How do you grip a protein surface that mixes charged side chains, aromatic rings and an exposed loop? Its polar groups already have water for a partner, and a binder must repay them for the water it displaces. That is the problem facing this nanobody, whose target is the divalent-cation tolerance protein CutA from Helicobacter.

Target sequence: MLVLLQTTNNNKEELLNISNMLLEKRLIACAQIHKVKSAYIWLDEIIKEKEFLLNCKTDSKNLKKIYKIIRKKHSYNIPEFITIKLKNVSKPYKKWLLQSCKNKYAQRF

Starting nanobody: QVQLVESGGGLVQAGGSLRLACIASGRSISDFAMAWFRQAPGKEREFVAAINWIDGATYYGESVKGRFTISRDNAKNTVYLQMNRLKPEDTAVYFCAALSGLKLNKYAPSSYQFWGQGTQVTVSS

Folding the sequences together gives this model.
């Protein structure tokens, strides 16, 4: 099942490092990062700040491995880790996505 | 708004163990991420361990992973650091710290709002 995984950080370089690690391990097929303005409730106050949003497209089978990495590498006290199911994905894009996020094991001989 | 007092430091031989305690007053530790940091002379304050208040998840610095264990006892309002297989390079002042905030860096000393006075740990070879 294909999903869009989202997380945020106020440190762009941290998200770049996380996304590069996930791509190198073939745990995600692609990553997109863009600026966002965030607002949230903390201790009965509305907190506003600028952040970066990381979107990753992947197979839901990889989510446990991805969460283990994000839990460690993401600096936030409580990092965002949410997924959105992809209901309709064009056939050529779906095929590429699934092929690109297959977990690679030891070199074949 | 929360006060932290460390205890349990001292002199120990390499390979030995110590248990540090951090007693909180004024507020419950269940409201904070709690952490231990250490500082050796002439060095910057280094992250040692943290425990999250929501799910109890623990995080460790690479140099102490597998040797140190952070835990909490909410009834005693106390956080512990069990330090096993101590090495001379573990010699430092150990600080307890508390962090209130969702999107703050749990590994950075600058994120923590409340600090104890520190307790000296000396590991002799």
């Amino acid at each position: 099942m294909l999903v869009l995984l989202q997380t945020t950080n106020n440190n762009k370089e941290e998200l770049l490092n996380i996304s590069n690690m996930l791509l190198e391990k073939r745990l995600i097929a692609c990553a997109q990062i863009h600026k966002v303005k965030s607002a949230y409730i903390w201790l009965d106050e509305i907190i506003k700040e600028k952040e970066f949003l990381l979107n990753c497209k992947t197979d839901s089978k990889n989510l446990k491995k991805i969460y283990k990495i994000i839990r460690k590498k993401h600096s936030y006290n409580i990092p965002e880790f949410i997924t959105i199911k992809l209901k309709n994905v064009s056939k050529p894009y779906k095929k590429w996505l699934l092929q690109s996020c297959k977990n690679k094991y030891a070199q074949r001989f | 708004q929360v006060q932290l007092v460390e205890s349990g430091g001292g002199l120990v031989q390499a390979g030995g163990s110590l248990r540090l305690a951090c007693i909180a007053s004024g507020r419950s530790i269940s409201d904070f991420a709690m952490a231990w940091f250490r500082q050796a002379p002439g060095k910057e304050r280094e992250f040692v361990a943290a425990i999250n208040w929501i799910d109890g998840a623990t995080y460790y610095g690479e140099s102490v992973k597998g040797r140190f264990t952070i835990s909490r006892d909410n009834a005693k309002n106390t956080v512990y650091l069990q330090m096993n297989r101590l090495k001379p390079e573990d010699t430092a002042v150990y600080f307890c710290a508390a962090l209130s905030g969702l999107k703050l860096n749990k590994y950075a000393p600058s994120s923590y709002q409340f600090w104890g006075q520190g307790t000296q740990v000396t590991v002799s070879s």

Every structure and binding change here comes from a computer model's assessment of the interface, not from measurement. Numbering runs sequentially along each chain, without an antibody scheme.

The starting nanobody lays its third binding loop, CDR3, along the target's loop from His74 to Ile78, with CDR2 alongside. Each design mutates the best nanobody so far, called the parent, and only an improvement replaces it.

## Design 1: L102A

Is L102A predicted to strengthen or weaken binding?

Prediction: Neither; binding stays about the same.

In CDR3, Leu102 rests against the target's Tyr40, Trp42 and Ile78. Alanine loses both aromatic neighbours but still touches Ile78 and keeps its backbone hydrogen bonds to Asn77 and Ile78. The larger side chain seems dispensable, though new contacts from the binder's Leu99 and Lys106 may compensate.

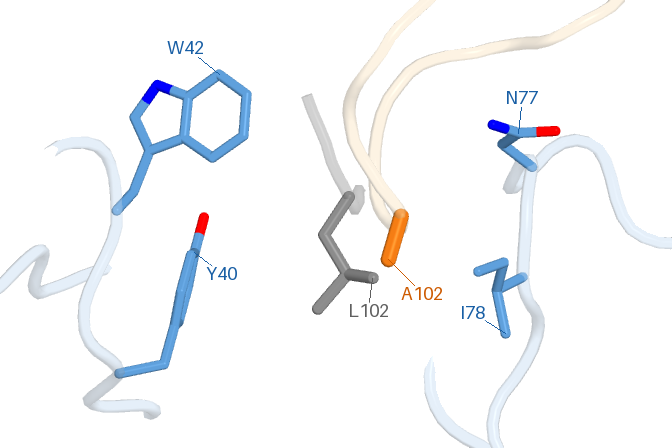
L102A, with the old side chain gray, the new one orange, and target residues Tyr40, Trp42, Asn77 and Ile78 blue. In every panel, a dashed line is a polar contact in that particular model; the discussion ignores those that don't recur across predictions.

## Design 2: A57S+K103R

If A57S+K103R were built, would it beat the parent?

Prediction: Probably not; it would fall short.

Ala57 in CDR2 grazes the target's Arg71. Lys103 in CDR3 lies against the target's Tyr40 and Tyr76 and forms a salt bridge with Glu51. Serine adds polarity and arginine preserves the charge, but the model cannot place this variant reliably, so neither can be singled out.

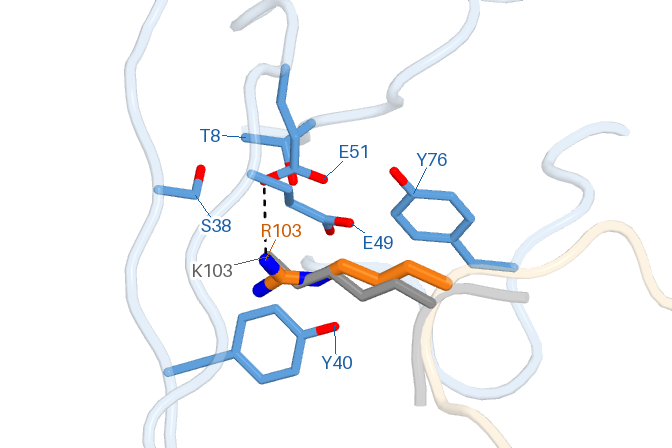
K103R beside the target's Tyr40, Glu49, Glu51 and Tyr76.

## Design 3: G101W+K106Y

Could you tell me whether G101W+K106Y is expected to bind more tightly or more loosely than the parent?

Prediction: Far more loosely.

In the parent's CDR3, the Gly101 backbone hydrogen-bonds to the target's Asn77, and the Lys106 side chain bonds to the target backbone at His74 and Tyr76. No dependable complex emerges for the variant. Two bulky rings may crowd this close fit, and tyrosine cannot reproduce lysine's multiple hydrogen bonds.

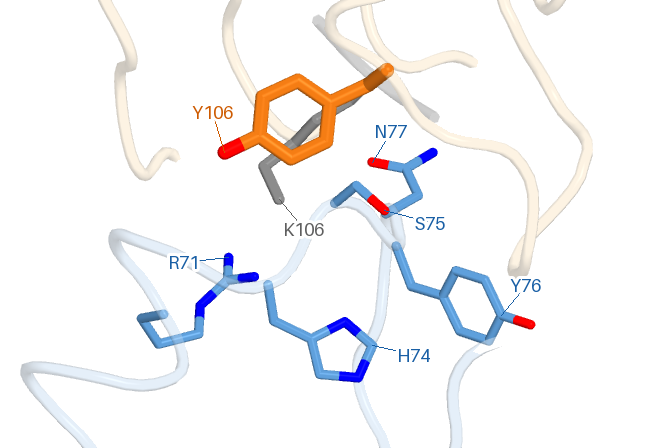
K106Y near the target's Arg71, His74, Ser75 and Tyr76.

## Design 4: Y59I+L102Q

Does Y59I+L102Q improve predicted binding?

Prediction: Yes, and both mutations carry forward.

In CDR2, Tyr59 only brushes the target's Arg71, whereas isoleucine settles against Arg71 and Lys72. Gln102 gives up leucine's contacts with the target's Tyr40 and Trp42, keeps the backbone pairing, and adds a side-chain hydrogen bond to the Ile78 backbone.

Elsewhere, the binder's Lys103 gains a salt bridge to the target's Glu49, while some CDR2 contacts disappear. An amide plausibly suits exposed backbone, but either mutation could be responsible.

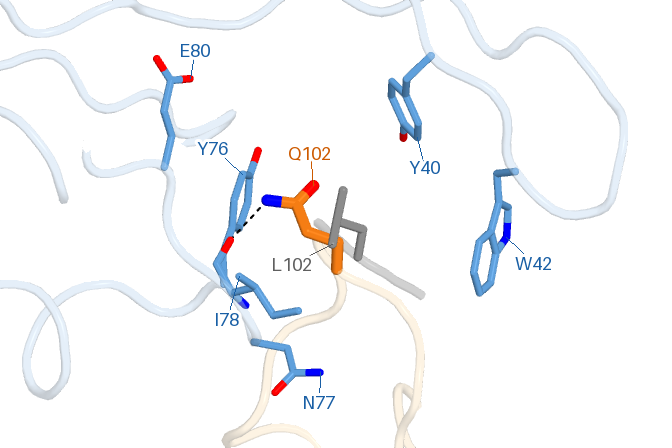
L102Q among the target's Tyr40, Trp42, Asn77 and Ile78.

## Design 5: A57F

Is A57F predicted to strengthen or weaken binding?

Prediction: It strengthens binding, and this becomes the parent.

The binder's Ala57 now touches Arg71 on a target helix. Phenylalanine reaches Lys72 as well, and the binder's Asp55 gains a salt bridge to Arg71. Arginine and lysine carry their charges on long hydrocarbon stems, which probably give the ring a good surface to lie on.

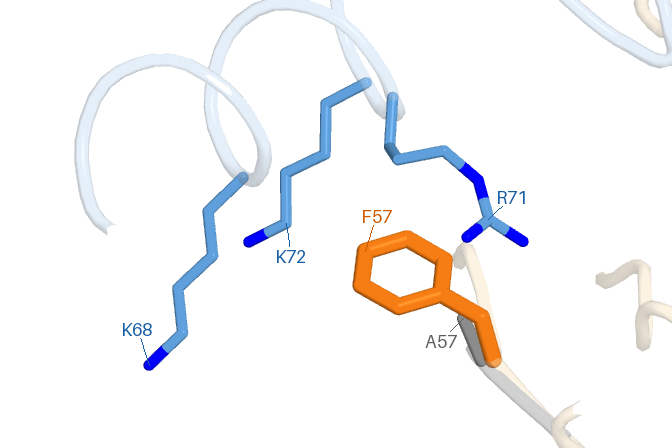
A57F beside the target's Lys68, Arg71 and Lys72.

## Design 6: L104F

Assuming L104F were built, would it outperform the parent?

Prediction: Probably not; it would bind less well.

Position 104 in CDR3 keeps its backbone hydrogen bond with the target's Asn77, and the new ring meets Trp42. CDR2 also gains contacts with the target's Asn77 and Ile78. These additions do not explain the decline, a reminder that more contact need not mean better predicted binding.

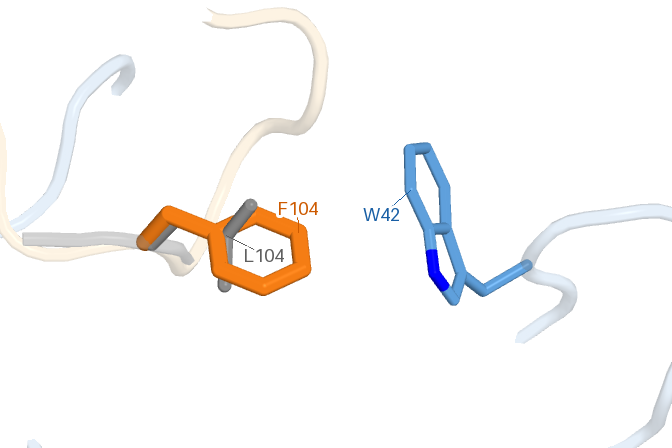
L104F next to the target's Trp42.

## Design 7: N105Q+K106S

Would you expect N105Q+K106S to bind more tightly or more loosely than the parent?

Prediction: Much more loosely.

In CDR3, Asn105 leans on the target's Ser75, while Lys106 donates hydrogen bonds to the backbone of Arg71, His74 and Tyr76. Serine is too short to do the same, making it a likely culprit. With two mutations and no trustworthy structure, however, that remains an inference.

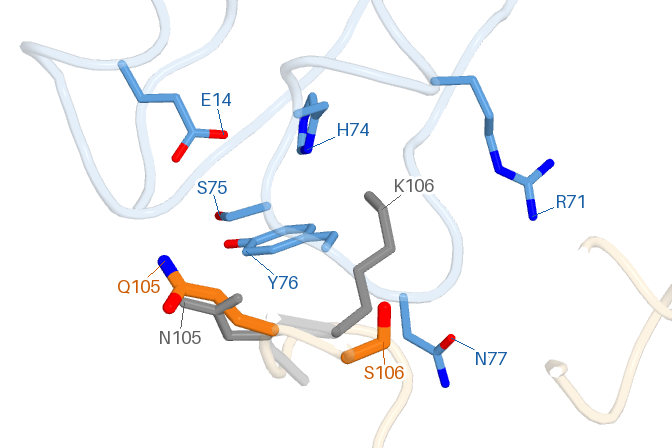
N105Q+K106S near the target's Arg71, His74, Ser75 and Tyr76.

## Design 8: N105H

Does N105H represent an improvement in modelled binding?

Prediction: No, a regression.

Histidine sits against the target's Ser75 just as asparagine does, and the binder's Asn52 and Ile54 pick up contacts with the target loop. The ring may suit this spot less well than a small amide, but the contacts offer no clear reason.

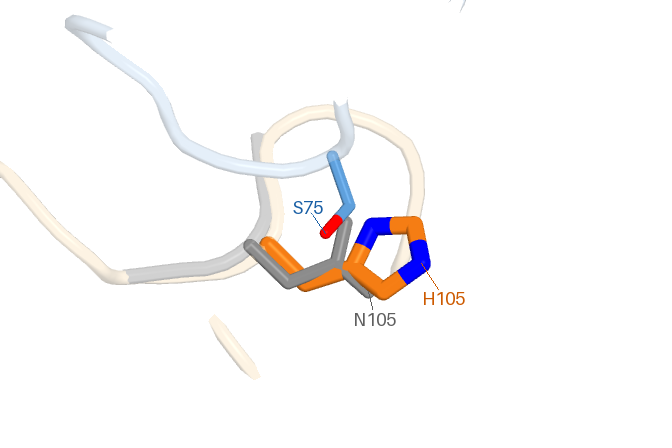
N105H beside the target's Ser75.

## Design 9: Q102L+N105S

Is Q102L+N105S predicted to strengthen or weaken binding?

Prediction: It weakens binding.

Restoring Leu102 recovers contact with the target's Tyr40 and Trp42, but the position loses its hydrogen bonds to Asn77 and Ile78. The binder's Ser105 hardly reaches the target's Ser75, and the backbone bond from binder Leu104 to Asn77 goes too. Despite some new CDR2 contacts, the pair appears to loosen CDR3's alignment with the target loop.

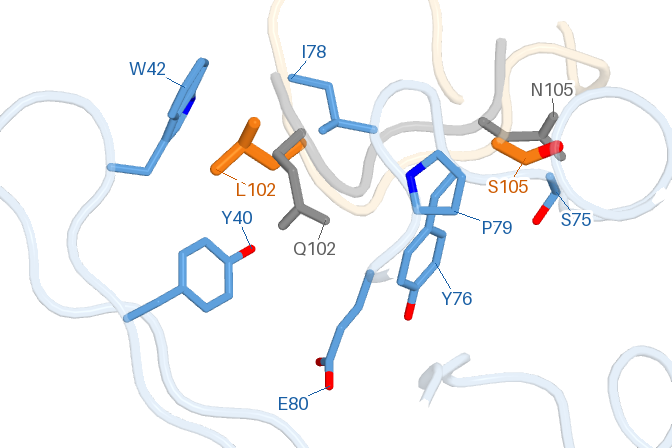
Q102L+N105S with the target's Tyr40, Trp42, Ser75 and Ile78.

## Design 10: K106I

If K106I were made, would it beat the parent?

Prediction: Probably not; it would fall far short.

Isoleucine keeps the backbone bond with the target's Ser75 and still touches Asn77. What vanishes is lysine's hydrogen bonding to the backbone of Arg71, His74 and Tyr76. Carbonyl oxygens gathered where a helix ends make a natural home for a positive amino group, and this single mutation suggests that filling it matters greatly.

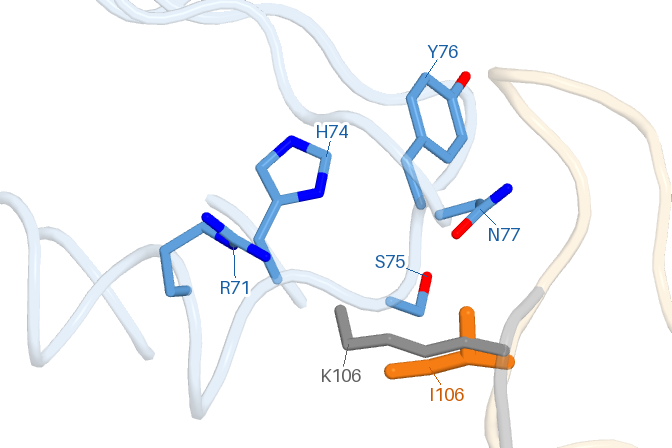
K106I among the target's Arg71, His74, Ser75, Tyr76 and Asn77.

## Design 11: K103G+L104A

Can you say whether K103G+L104A is expected to bind more tightly or more loosely?

Prediction: Far more loosely, unfortunately.

Glycine removes the side chain that bridges to the target's Glu49 and Glu51 and lies against Tyr40 and Tyr76. Alanine at 104 could in principle keep its backbone bond to the target's Asn77, but the model finds no convincing arrangement. Lost charge pairing and a floppier CDR3 are both plausible causes.

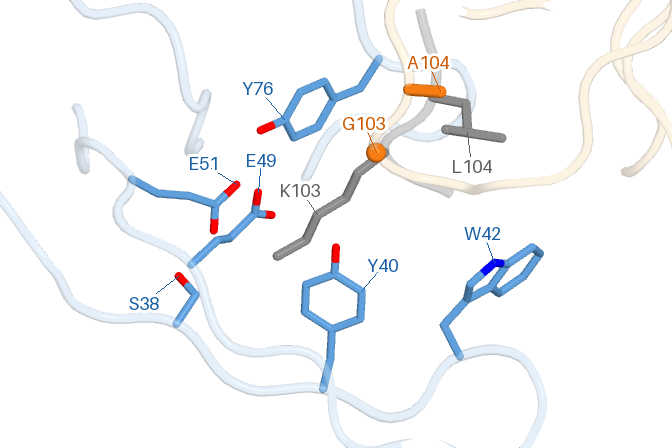
K103G+L104A near the target's Tyr40, Trp42, Glu49 and Glu51.

## Design 12: D55G+G101A

Does D55G+G101A improve computed binding?

Prediction: No, it is a large step backward.

Removing Asp55 from CDR2 takes away the salt bridge to the target's Arg71. Alanine at 101 adds a methyl group where the binder's backbone bonds to the target's Asn77, and it cannot easily adopt every shape glycine can. Either could hurt, and the variant's placement is too uncertain to separate them.

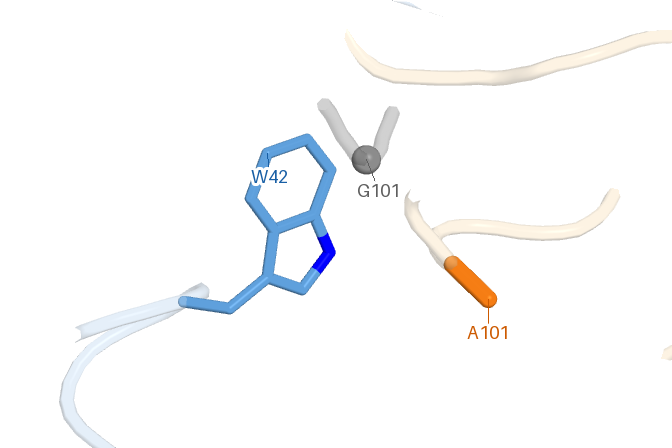
G101A near the target's Trp42.

## Design 13: L99K+Y107K

Is L99K+Y107K predicted to strengthen or weaken binding?

Prediction: It weakens binding sharply.

In the parent's CDR3, Leu99 rests on the target's Asn77, and Tyr107 hydrogen-bonds to the backbone of Lys72. The variant has no reliable bound structure. Besides disturbing those contacts, two extra positive charges may be unwelcome near the target's basic helix.

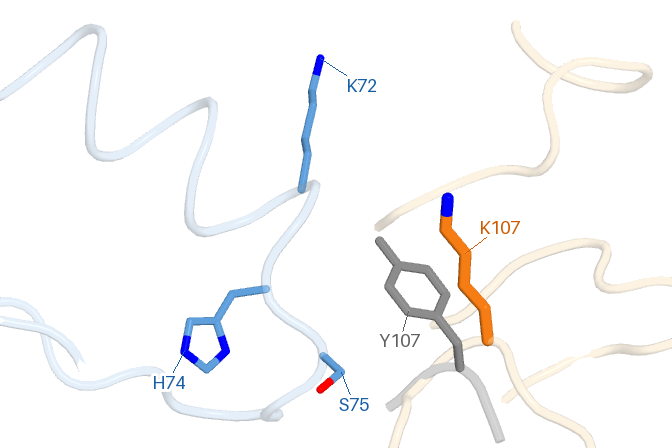
Y107K beside the target's Lys72, His74 and Ser75.

## Design 14: N52Q+I59V

Assuming N52Q+I59V were built, would it beat the parent?

Prediction: Probably not; they would be even.

Both CDR2 residues only skim the target in this parent. The longer Gln52 makes hydrogen bonds to the target's Asn77, while Val59 stays at the fringe of Arg71 and Lys72. The new bonds may simply replace ones to water, for little net gain.

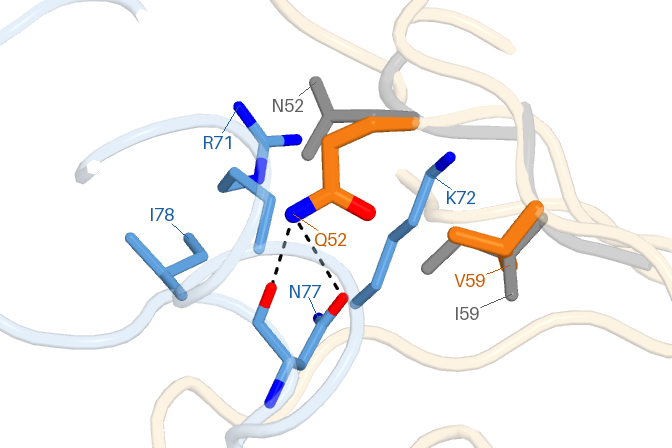
N52Q+I59V with the target's Arg71, Lys72, Asn77 and Ile78.

## Design 15: N105I+K106H

Could you tell me whether N105I+K106H is modelled to bind more tightly or more loosely?

Prediction: Much more loosely.

Isoleucine puts a greasy branch where the binder's Asn105 meets the target's Ser75. Histidine is shorter than lysine and usually neutral, so it probably cannot satisfy the target carbonyls of Arg71, His74 and Tyr76. The model leaves the complex unresolved, but the result fits the earlier Lys106 replacements.

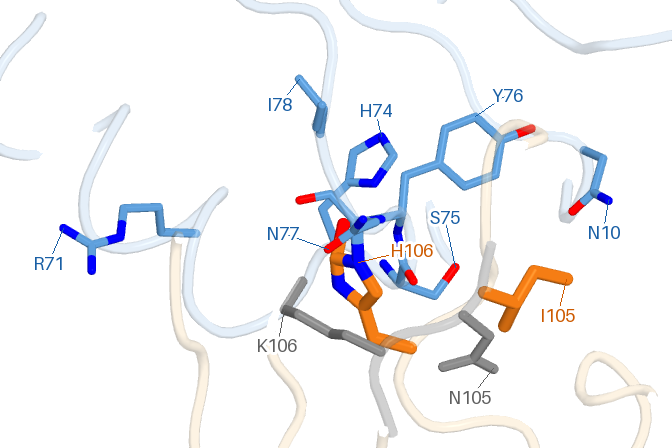
N105I+K106H near the target's Arg71, His74, Ser75 and Tyr76.

## Design 16: A33L+K103R

Does A33L+K103R represent an improvement in predicted binding?

Prediction: Yes, and both mutations join the parent.

In CDR1, Ala33 scarcely reaches the target's Asn77, and leucine closes the gap. Arg103 keeps lysine's partners on the target: Glu49 and Glu51 for charge, Tyr40 and Tyr76 for packing. Leucine's contact is a tempting explanation, but neither mutation is tested alone. K103R also appears in the weaker Design 2, so its value may depend on its company.

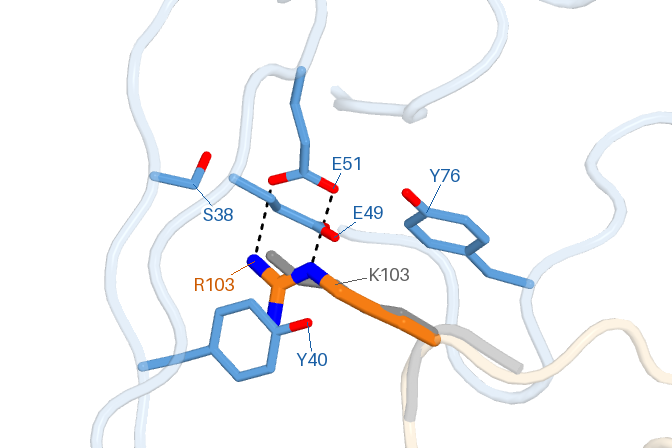
K103R among the target's Tyr40, Glu49, Glu51 and Tyr76.

## Design 17: F57L+L104Y

Is F57L+L104Y predicted to strengthen or weaken binding?

Prediction: It weakens binding greatly.

In this parent, Phe57 spans the target's Lys68, Arg71 and Lys72, and Leu104 touches the target's Trp42. The variant cannot be positioned with confidence. Leucine may cover the helix less well, while tyrosine repeats the aromatic swap at 104 that fares poorly in Design 6.

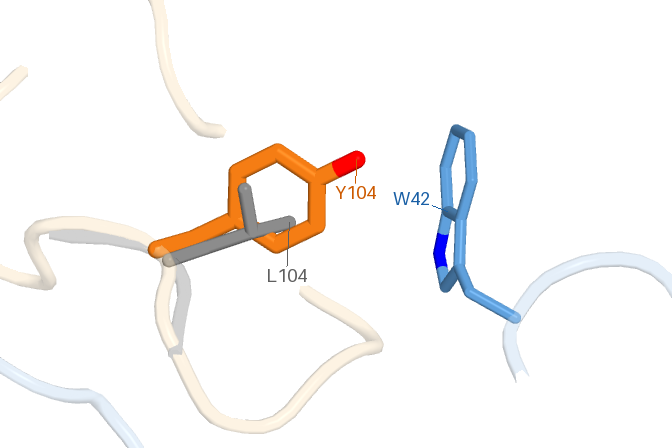
L104Y next to the target's Trp42.

## Design 18: Y107W

If Y107W were built, would it outdo the parent?

Prediction: Probably not; it would fall short.

Tryptophan touches the target's Ser75 but lacks tyrosine's hydroxyl, and the hydrogen bond to the Lys72 backbone disappears. The binder's Lys106 also loses its bond to the target's Arg71. Added packing seems a poor trade for these polar contacts.

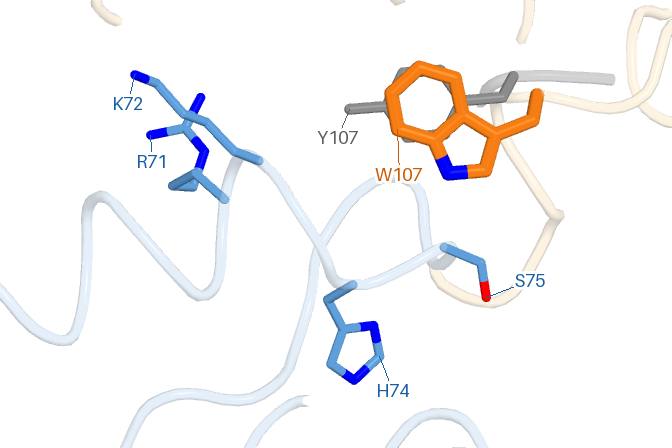
Y107W beside the target's Arg71, Lys72, His74 and Ser75.

## Design 19: F57T+Q102I

Would you expect F57T+Q102I to bind more tightly or more loosely than the parent?

Prediction: Far more loosely.

Thr57 touches and hydrogen-bonds to the target's Arg71 but abandons Lys68 and Lys72. Ile102 keeps the backbone pairing and reaches the target's Trp42, yet loses glutamine's side-chain bond to Ile78. Both losses may contribute, and new contacts from the binder's Trp53 and Ile59 apparently cannot offset them.

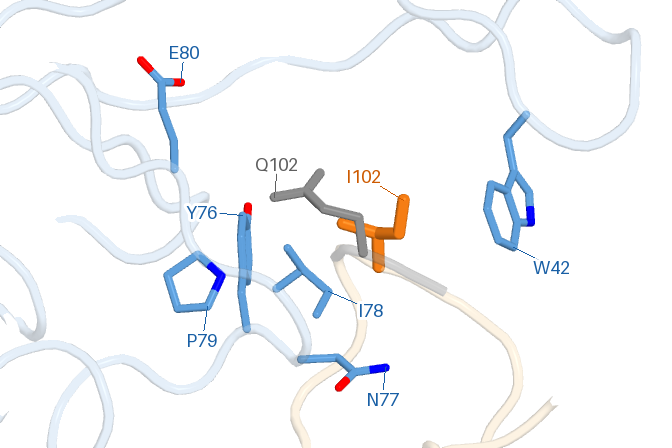
Q102I near the target's Trp42, Asn77 and Ile78.

## What the predictions favor

The best nanobody is Design 16, which carries A33L+A57F+Y59I+L102Q+K103R. It is predicted to bind far better than the start, with moderate confidence in the modelled interface.

Final sequence: QVQLVESGGGLVQAGGSLRLACIASGRSISDFLMAWFRQAPGKEREFVAAINWIDGFTIYGESVKGRFTISRDNAKNTVYLQMNRLKPEDTAVYFCAALSGQRLNKYAPSSYQFWGQGTQVTVSS

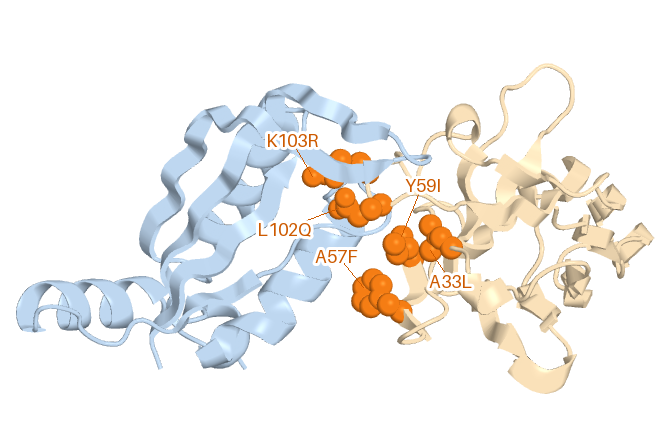
The final complex, with the target pale blue, the binder pale orange, and side chains that differ from the start as orange spheres.

The predictions favor a CDR3 that pairs its backbone with the target's loop from Ser75 to Ile78, then uses side chains to satisfy nearby carbonyls. The binder's Lys106 has the clearest support, since every design replacing it fares far worse. Tyr107 and Gln102 also donate hydrogen bonds to the target backbone, although glutamine's benefit is never isolated. Position 103 appears to want a long, positive side chain for the target's Glu49 and Glu51.

Around that core, the model favors a phenylalanine ring at binder position 57 across the target's basic helix, with Asp55 pairing with the target's Arg71. The best design also flanks the target's Asn77 with leucines at 33 and 99 and a glycine at 101, though the evidence for these and for Asp55 comes from paired mutations.

The predictions argue against aromatic rings at binder position 104, replacing the small amide of Asn105, or adding lysines at 99 and 107 together. Reaching for the target's Trp42 brings no evident reward. Above all, they discourage trading CDR3's hydrogen bonds to the target backbone for hydrophobic bulk.